# Reading an Antibody Interface on 8-oxo-dGTP Diphosphatase, Mutation by Mutation

The target is 8-oxo-dGTP diphosphatase from Verrucomicrobiota, an enzyme of the family that clears oxidized nucleotides from the cell. The site on it poses a mixed chemical problem. Greasy residues (V8, L32, M35, I83, P122) and two large aromatics (Y78, W80) lie among charges of both signs: R31 and K42 are basic, while E77 and E79 are acidic. A binder has to cover the first group and pair with the second.

Target sequence: MSSSLPPVDVVCAVIRRGDLILLAKRPPGKRLAGMWEFPGGKVDPGETPDQALHREIMEELGCELTILQAGPAALHEYEWGSIRLFPFLCELKSESSEPCPHEHSELIWVFQKKLSRPDMAPADEPVIRWVATLA

The binder is an antibody Fv, with a heavy chain (VH) and a light chain (VL), each numbered sequentially from its first residue.

Starting design, VH and VL: VH: EVQLVESGGGLVKPGGSLKLSCAASGFNIYDYFNSWVRQSPEKRLEWVAEVMPGSDITYYPDTLTGRFTISRDNAKNTLYLEMTSLRSEDTAMYYCASLRLVTQYWGQGTLVTVSA VL: DIVMTQSPSSLAVSVGEKVTMSCRSSQSLYDDIFDRNALAWFQQKPGQSPKMLIYWASERASGVPDRFTGSGSGTDFTLTISSVQAEDLAVYYCKQGKTLSTFGGGTKLEIK

A model of the two together, with the target as the first chain:
């Protein structure tokens, strides 16, 4: 007997400041360790995606966001399961603390037009393409 | 019918090079995780290279980085492993494997022997 | 790297007997995205390539008989064969999938 699990819903934040986008480096000891990603996490039972985004970003980065725009959801398959990724274009609230890597090994701000990089996590590729369409 | 067929193994001297091929049929390798796994004469299994589905992102154990290169030719539906600076401890049966969710396909292996 | 340790290294049993073998990881294999442990069991019969029996620690792969049961969590995992058959003669390997894959050293099952 075999089974196929449904996709897990995950959110991510494309945090933009001027022409720069925040990337977070995956910590050691996990698959894809050392690759860069848009920060985010799993949607918990009973949460909406936007609620999950605010919770995850506060936990991971200690900062507060204004969500500007929802991007298209994308399915990504891993070896043993799949996720459905909901991206959001965001900016930091004016009173927000600066992002701090509470769970990631490193943070970096990169130019929006330089997001196409070989060291980005594969699940984020559709998000990179979406961001490329933004003004 | 799904099939993975490895080829290119053989006898090679230390310091030499060899390129293994894995021809796939019955499915599109671009959509799968593709790996090379080797098995030593002592029957130890070791993952040696992987390329992610839908991308050219590759991974290697630290001890093999710089010596082994995995690549994929989507038009030929074929996976490759290029091995350089071969050593006697690289002697093994080399399997290719394709994995997507619960689906897993393996070839029958190709033997690489590195000896003087 | 996550080190995978299997025990025993070998064992011999008669057809119909119950077999239990263990696999330990140097780190927890729990995946908080999928709420599952990233542990697989493989069977390699003589002269054949490995075949996945169990994934996510306890899920049987397609076509795997009900006599094969995976269990455990965190760092301790068990493969159980409830009533061994002659065709179960093989080496059994565990593999972690939480980081870049690593295999255990194997448990060789022989039939008396």
């Amino acid at each position: 007997m075999s089974s196929s699990l449904p996709p897990v819903d995950v959110v991510c934040a494309v945090i933009r400041r001027g022409d720069l986008i925040l990337l977070a480096k995956r910590p050691p000891g996990k698959r894809l360790a050392g690759m860069w990603e848009f920060p985010g996490g799993k949607v918990d039972p009973g949460e909406t995606p936007d609620q999950a985004l605010h919770r995850e970003i506060m936990e991971e980065l200690g900062c507060e966001l204004t969500i500007l725009q929802a991007g298209p959801a994308a399915l990504h398959e891993y070896e043993w399961g799949s996720i459905r990724l909901f991206p959001f274009l965001c900016e930091l609230k004016s009173e927000s603390s600066e992002p701090c890597p509470h769970e990631h090994s490193e943070l970096i701000w990169v130019f929006q037009k330089k997001l196409s990089r070989p060291d980005m996590a594969p699940a984020d590729e559709p998000v990179i393409r979406w961001v490329a369409t933004l003004a | 019918e799904v099939q993975l067929v490895e080829s290119g193994g053989g006898l090679v001297k230390p310091g030499g090079s060899l390129k293994l091929s894995c021809a796939a049929s019955g499915f599109n390798i671009y959509d799968y995780f593709n790996s090379w796994v080797r098995q030593s004469p002592e029957k130890r299994l070791e993952w040696v290279a992987e390329v992610m589905p839908g991308s050219d992102i590759t991974y290697y154990p630290d001890t093999l980085t710089g010596r082994f290169t995995i690549s994929r030719d989507n038009a030929k539906n074929t996976l490759y492993l290029e091995m350089t600076s071969l050593r006697s401890e690289d002697t093994a049966m080399y399997y290719c494997a394709s994995l997507r969710l619960v689906t897993q396909y393996w070839g029958q292996g190709t033997l690489v022997t590195v000896s003087a | 790297d996550i080190v995978m340790t299997q025990s025993p290294s070998s064992l011999a049993v008669s057809v119909g007997e119950k077999v239990t073998m263990s696999c330990r990881s140097s780190q927890s294999l729990y995946d908080d995205i999928f709420d599952r442990n990233a542990l697989a069991w493989f069977q390699q019969k003589p002269g054949q390539s490995p075949k996945m029996l169990i994934y996510w620690a306890s899920e049987r792969a397609s076509g795997v008989p009900d006599r094969f049961t995976g269990s455990g969590s965190g760092t301790d995992f068990t493969l159980t064969i409830s009533s061994v058959q002659a065709e179960d003669l093989a080496v059994y390997y565990c593999k972690q999938g939480k980081t870049l894959s690593t295999f255990g050293g194997g448990t060789k099952l022989e039939i008396k």

The structures here are modeled and the effects on binding are computed from them; none of it has been tested at the bench. Each variant is built on the best design so far, called the reference, and replaces it only if predicted to be better.

## VH I57L + R100G with VL I33K + D35P

For the binder in complex with the target, the VH I57L + R100G, VL I33K + D35P variant is predicted to be a strongly affinity-reducing change, so the reference stays. In the reference, I57 (CDR-H2) covers target M35 and P122, and R100 (CDR-H3) forms a salt bridge with E77. In CDR-L1, I33 packs against V8 while its backbone hydrogen-bonds to K42, and D35 forms a salt bridge with K42. The variant's pose is too uncertain to read new contacts. A likely factor is charge: K33 brings a positive group near K42 just as the acid at 35 disappears. The four mutations cannot be separated.

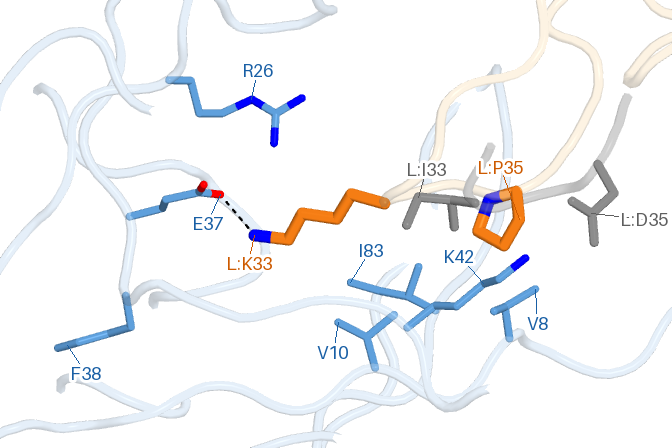
VL I33K and D35P near target V8, K42 and I83, with the old side chains in gray, the new ones in orange and the target in blue. Here and below, any dashes link polar atoms that lie close in one sampled model; the discussion ignores those that don't recur across predictions.

## VL Q27N + N37V

As a result of VL Q27N + N37V, predicted affinity holds, and the reference is kept. Both residues are in CDR-L1, and neither has a steady contact with the target before or after. That probably explains the flat result, although VL I33 loses its packing on V8 and VL T99 loses its contact with G29.

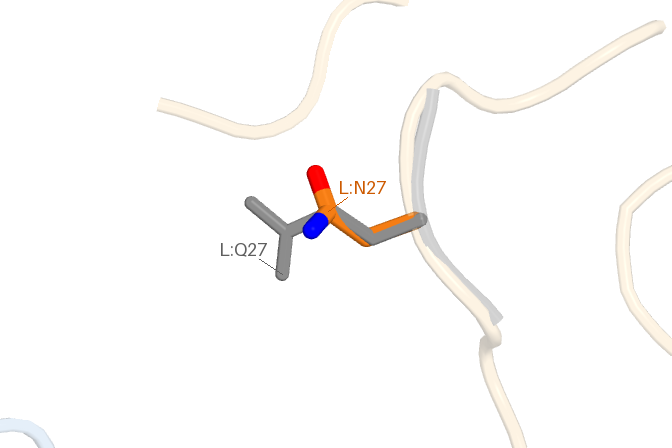
VL Q27N, with the old binder laid onto the new pose and no target residue close enough to be drawn.

## VH E50Y + R100K with VL I33R + F34L

The interface of the VH E50Y + R100K, VL I33R + F34L variant is likely worse than that of the reference, which remains in place. E50 (CDR-H2) pairs with target R31, and F34 (CDR-L1) lies across V8, Y78, G81, S82 and I83. Again the new pose is too uncertain to interpret. Tyrosine cannot replace the negative charge that E50 offers R31, which may contribute. R100K keeps its positive charge, so it is a less obvious suspect, but nothing isolates any of the four.

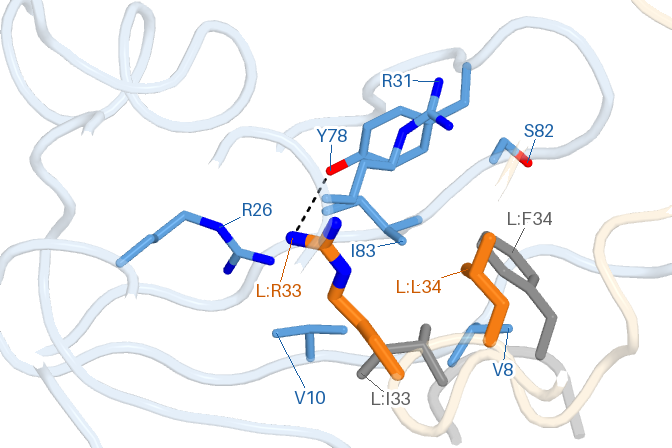
VL I33R and F34L near target V8, R31, Y78, S82 and I83.

## VL R36Y + A38D

For the binder in complex with the target, the VL R36Y + A38D variant is predicted to be an affinity-reducing change, and a large one. The reference is unchanged. Both residues belong to CDR-L1 and make only marginal contacts, R36 with L5 and A38 with W80. Those contacts do not explain so large a drop, and the variant has no reliable pose to consult.

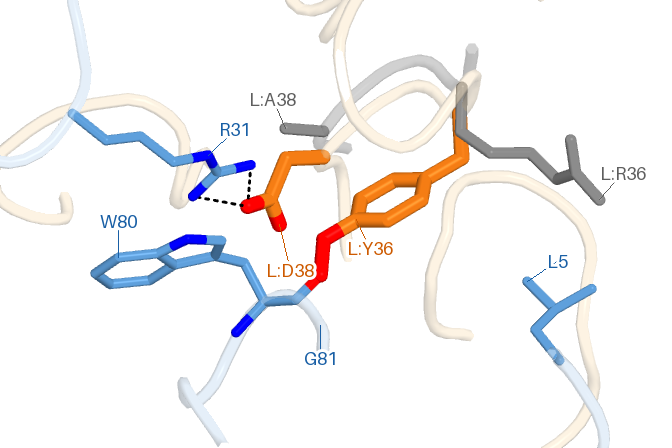
VL R36Y and A38D near target L5, R31, W80 and G81.

## VL I33V + D35N + L39D + L100F

As a result of VL I33V + D35N + L39D + L100F, predicted affinity holds, and the reference carries on. V33 gives up the packing on V8 but keeps its backbone hydrogen bond to K42. N35 replaces the salt bridge to K42 with a hydrogen bond. Position 39 stays at the fringe of W80, and position 100 (CDR-L3) touches nothing steadily in either form. Elsewhere, target R31 trades its salt bridge with VH E50 for one with VL D31. The even result may reflect polar contacts being exchanged rather than lost.

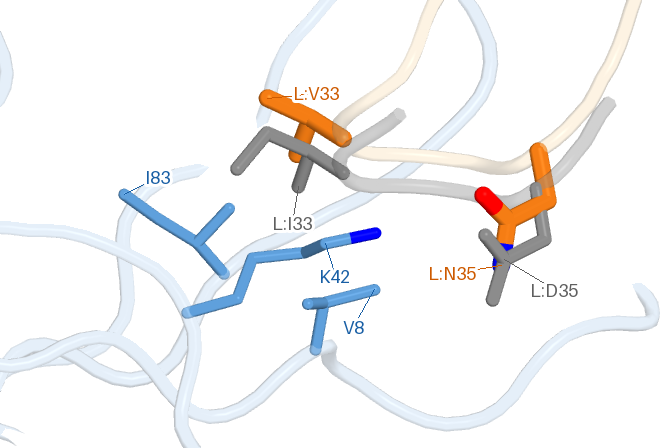
VL I33V and D35N near target V8, K42 and I83.

## VL R36I + Y55R

The interface of the VL R36I + Y55R variant is likely worse than that of the reference, so neither mutation is adopted. R36 grazes L5, and Y55, a framework residue beside CDR-L2, grazes S3. With such slight starting contacts and no dependable new pose, the cause stays open.

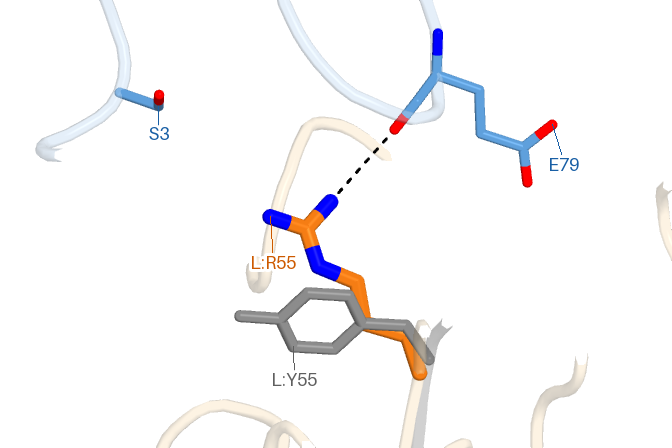
VL Y55R near target S3 and E79.

## VH I57Y

For the binder in complex with the target, the VH I57Y variant is predicted to be an affinity-enhancing change, and it becomes the new reference. Isoleucine at this CDR-H2 position covers M35 and P122. Tyrosine keeps both, adds P118 and M120, and its side chain hydrogen-bonds to the backbone of M120. VH L99 loses its contact with E79 in exchange. The likely reason is size plus polarity: a broad ring covers more greasy surface, and its hydroxyl can still hydrogen-bond. As the only mutation, it earns the predicted gain itself.

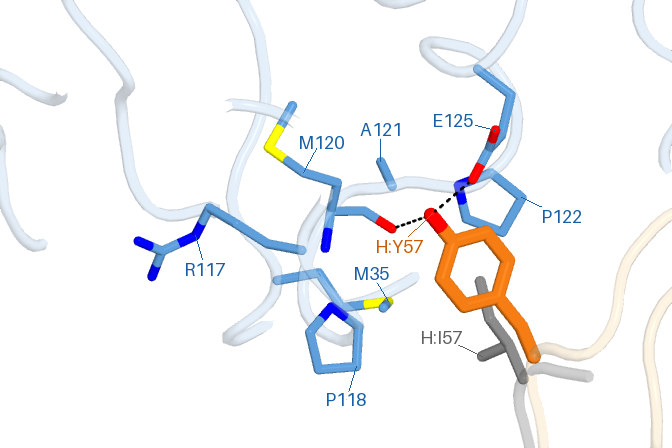
VH I57Y near target M35, P118, M120 and P122.

## VL I33L + F34E

As a result of VL I33L + F34E, predicted affinity decreases, and the reference with Y57 stands. L33 still packs against V8, reaches Y78 and I83, and keeps the backbone hydrogen bond to K42. E34 retains only Y78, through packing and a hydrogen bond, where F34 also covers V8, G81 and S82. The salt bridge between VL D35 and K42 disappears too. A charged side chain probably suits this greasy patch poorly, though the pair is not separated.

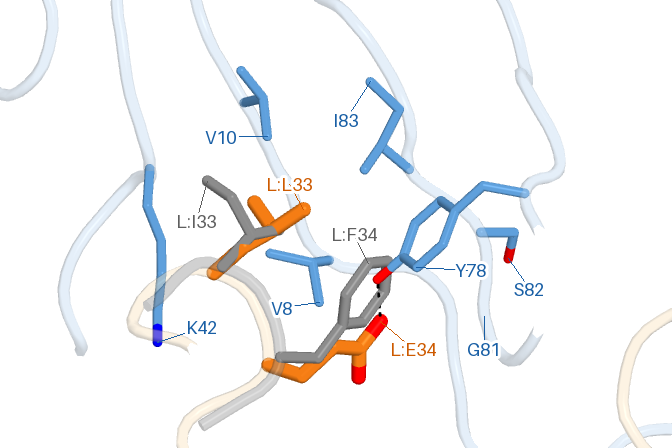
VL I33L and F34E near target V8, K42, Y78, S82 and I83.

## VH P53R + VL G97A

The interface of the VH P53R, VL G97A variant is likely better than that of the reference, and both mutations are carried forward. P53 (CDR-H2) has no steady contact, whereas R53 packs against E77 and forms a salt bridge with it. G97 (CDR-L3) only skirts R31, whereas A97 packs against W80. Opposite charges meeting at E77 offer a plausible reason, but the two mutations arrive together and share the credit. One blemish is that VH E50 now sits near the like-charged E79.

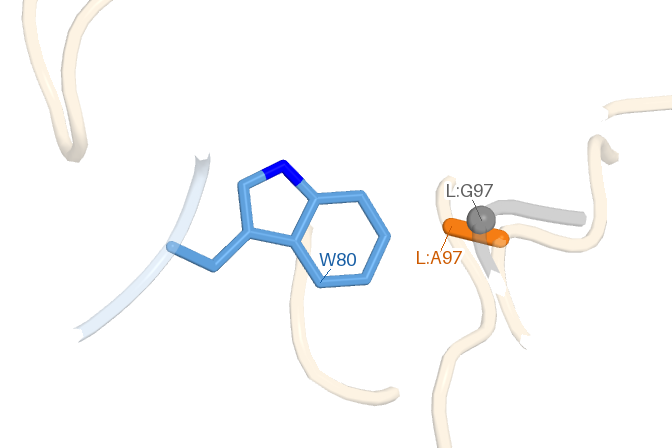
VL G97A near target W80.

## VH M52Y + VL S101D

For the binder in complex with the target, the VH M52Y, VL S101D variant is predicted to be an affinity-neutral change, so neither mutation is kept. M52 (CDR-H2) packs against P122. Y52 adds L32 and a hydrogen bond to H76, and D101 (CDR-L3) gains a salt bridge with R31. Against this, VH L101 loses W80, VL F34 loses I83, and VL K98 loses its backbone-to-backbone hydrogen bond with R31. The gains and losses may simply cancel.

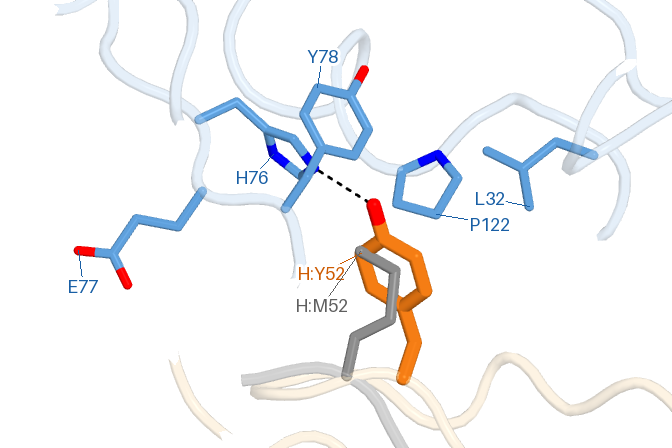
VH M52Y near target L32, H76, Y78 and P122.

## VH Y59N + L101R with VL Y55Q + A97I

As a result of VH Y59N + L101R and VL Y55Q + A97I, predicted affinity decreases sharply, and the reference is retained. N59 (CDR-H2) loses the packing on L32. R101 (CDR-H3) gains a salt bridge with E77 but gives up W80 and the backbone-to-backbone hydrogen bond with E79. Q55 leaves W80, while I97 stays on it and adds a backbone hydrogen bond to R31. Losing nonpolar and aromatic cover probably outweighs the new charge pair, with no single mutation identified as the cause.

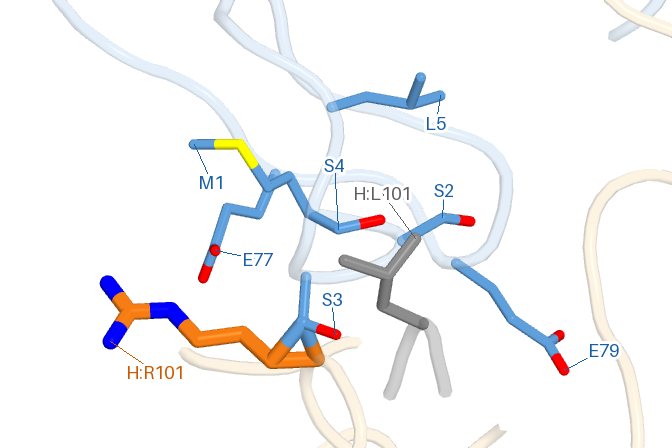
VH L101R near target S3, L5, E77 and E79.

## VH E50D + VL F34W

The interface of the VH E50D, VL F34W variant is likely worse than that of the reference, which holds its place. D50 keeps the negative charge but loses the salt bridge with R31, perhaps because its side chain is shorter. W34 touches the same five residues as F34: V8, Y78, G81, S82 and I83. Contacts also fade elsewhere, including VH F33 with Y78 and VH Y57 with M35. The contacts at position 34 show no fault, but the pairing leaves tryptophan's own effect unknown.

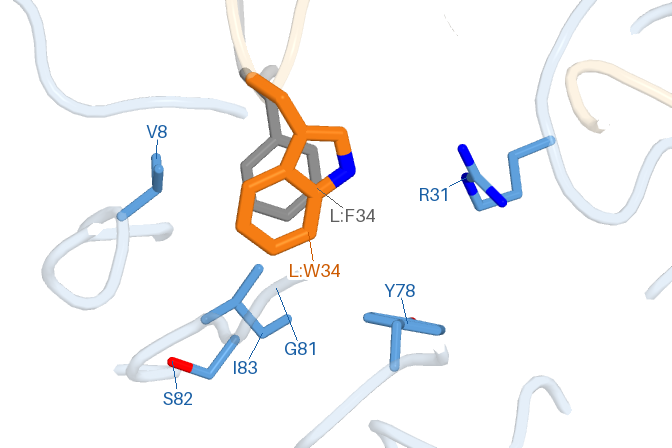
VL F34W near target V8, Y78, G81, S82 and I83.

## VH R53V with VL A38G + L39D + Y55R

For the binder in complex with the target, the VH R53V, VL A38G + L39D + Y55R variant is predicted to be a strongly affinity-reducing change, and the reference persists. V53 still packs against E77 but cannot form the salt bridge. R55 drops the packing on W80, and positions 38 and 39 lose their marginal contacts there. VH L101 also loses W80 and its backbone hydrogen bond with E79. Losing a charge pair and an aromatic contact together is a reasonable explanation, though the shares are unknown.

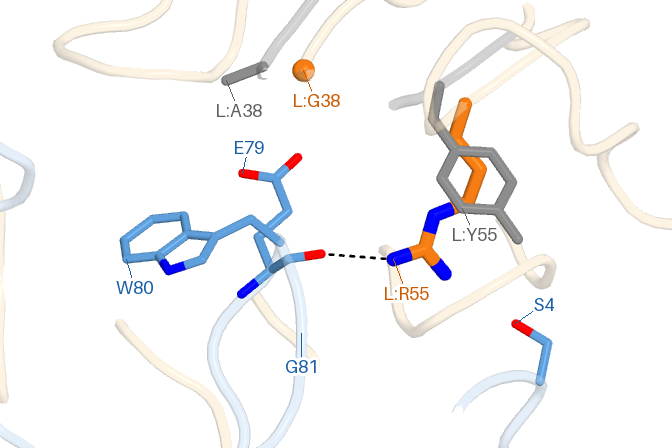
VL A38G and Y55R near target S4, E79, W80 and G81.

## VH M52Y + V102A + T103R with VL E59L

As a result of VH M52Y + V102A + T103R and VL E59L, predicted affinity increases, and all four mutations enter the reference. Y52 packs against L32, H76, Y78 and P122 and hydrogen-bonds to H76. In CDR-H3, A102 forms a backbone-to-backbone hydrogen bond with E79, while R103 has no steady contact. L59 (CDR-L2) packs against L5, where E59 touches nothing. Some contacts are lost, including the packing of VH R53 on E77. Added aromatic and nonpolar cover is a likely reason, but the credit is shared, since Y52 also appears in a variant predicted to be neutral.

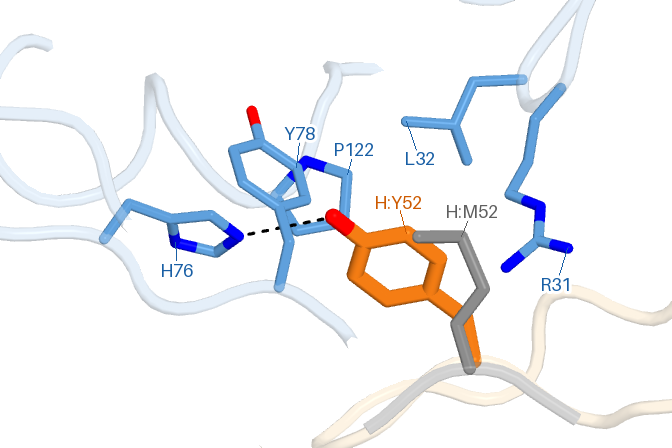
VH M52Y near target R31, L32, H76, Y78 and P122, with the old binder laid onto the new pose.

The last reference is the overall best. It carries VH M52Y, P53R, I57Y, V102A and T103R with VL E59L and G97A, and is predicted to be far better than the starting design, with moderate confidence in its modeled interface.

Final design, VH and VL: VH: EVQLVESGGGLVKPGGSLKLSCAASGFNIYDYFNSWVRQSPEKRLEWVAEVYRGSDYTYYPDTLTGRFTISRDNAKNTLYLEMTSLRSEDTAMYYCASLRLARQYWGQGTLVTVSA VL: DIVMTQSPSSLAVSVGEKVTMSCRSSQSLYDDIFDRNALAWFQQKPGQSPKMLIYWASLRASGVPDRFTGSGSGTDFTLTISSVQAEDLAVYYCKQAKTLSTFGGGTKLEIK

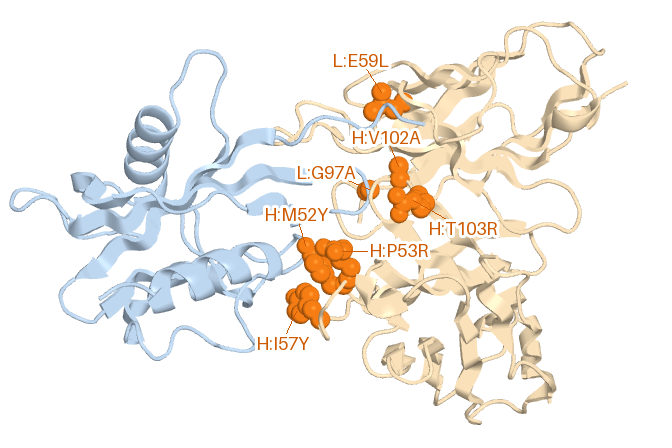
The whole final complex, with the target in pale blue, the binder in pale orange and the side chains that differ from the start as orange spheres.

## What this target wants from a binder

The predictions favor aromatic side chains from CDR-H2 over the greasy surface around L32, M35 and P122. Tyrosine at VH 57 has the clearest support, because it was tested alone. Tyrosine at VH 52 also makes good contacts, but its benefit seems to depend on its companions.

For the acidic residues E77 and E79, the predictions favor keeping arginine at VH 100 and leucine at VH 101, whose backbone bonds to E79. Arginine at VH 53 arrives with a gain, yet its contact with E77 is absent from the final model, so its value is uncertain. Glutamate at VH 50 suits R31; tyrosine and aspartate there both come in weaker variants.

On the light chain, phenylalanine at 34 is the safest choice for the patch around V8 and Y78, since leucine, glutamate and tryptophan all appear in variants predicted to be worse. Near K42, avoid adding positive charge at 33; valine there and asparagine at 35 are tolerated together. W80 favors tyrosine at 55 and small alanine at 97, and L5 offers a place for leucine at 59.

Most of these lessons rest on grouped mutations, so they are best treated as hypotheses to test one at a time.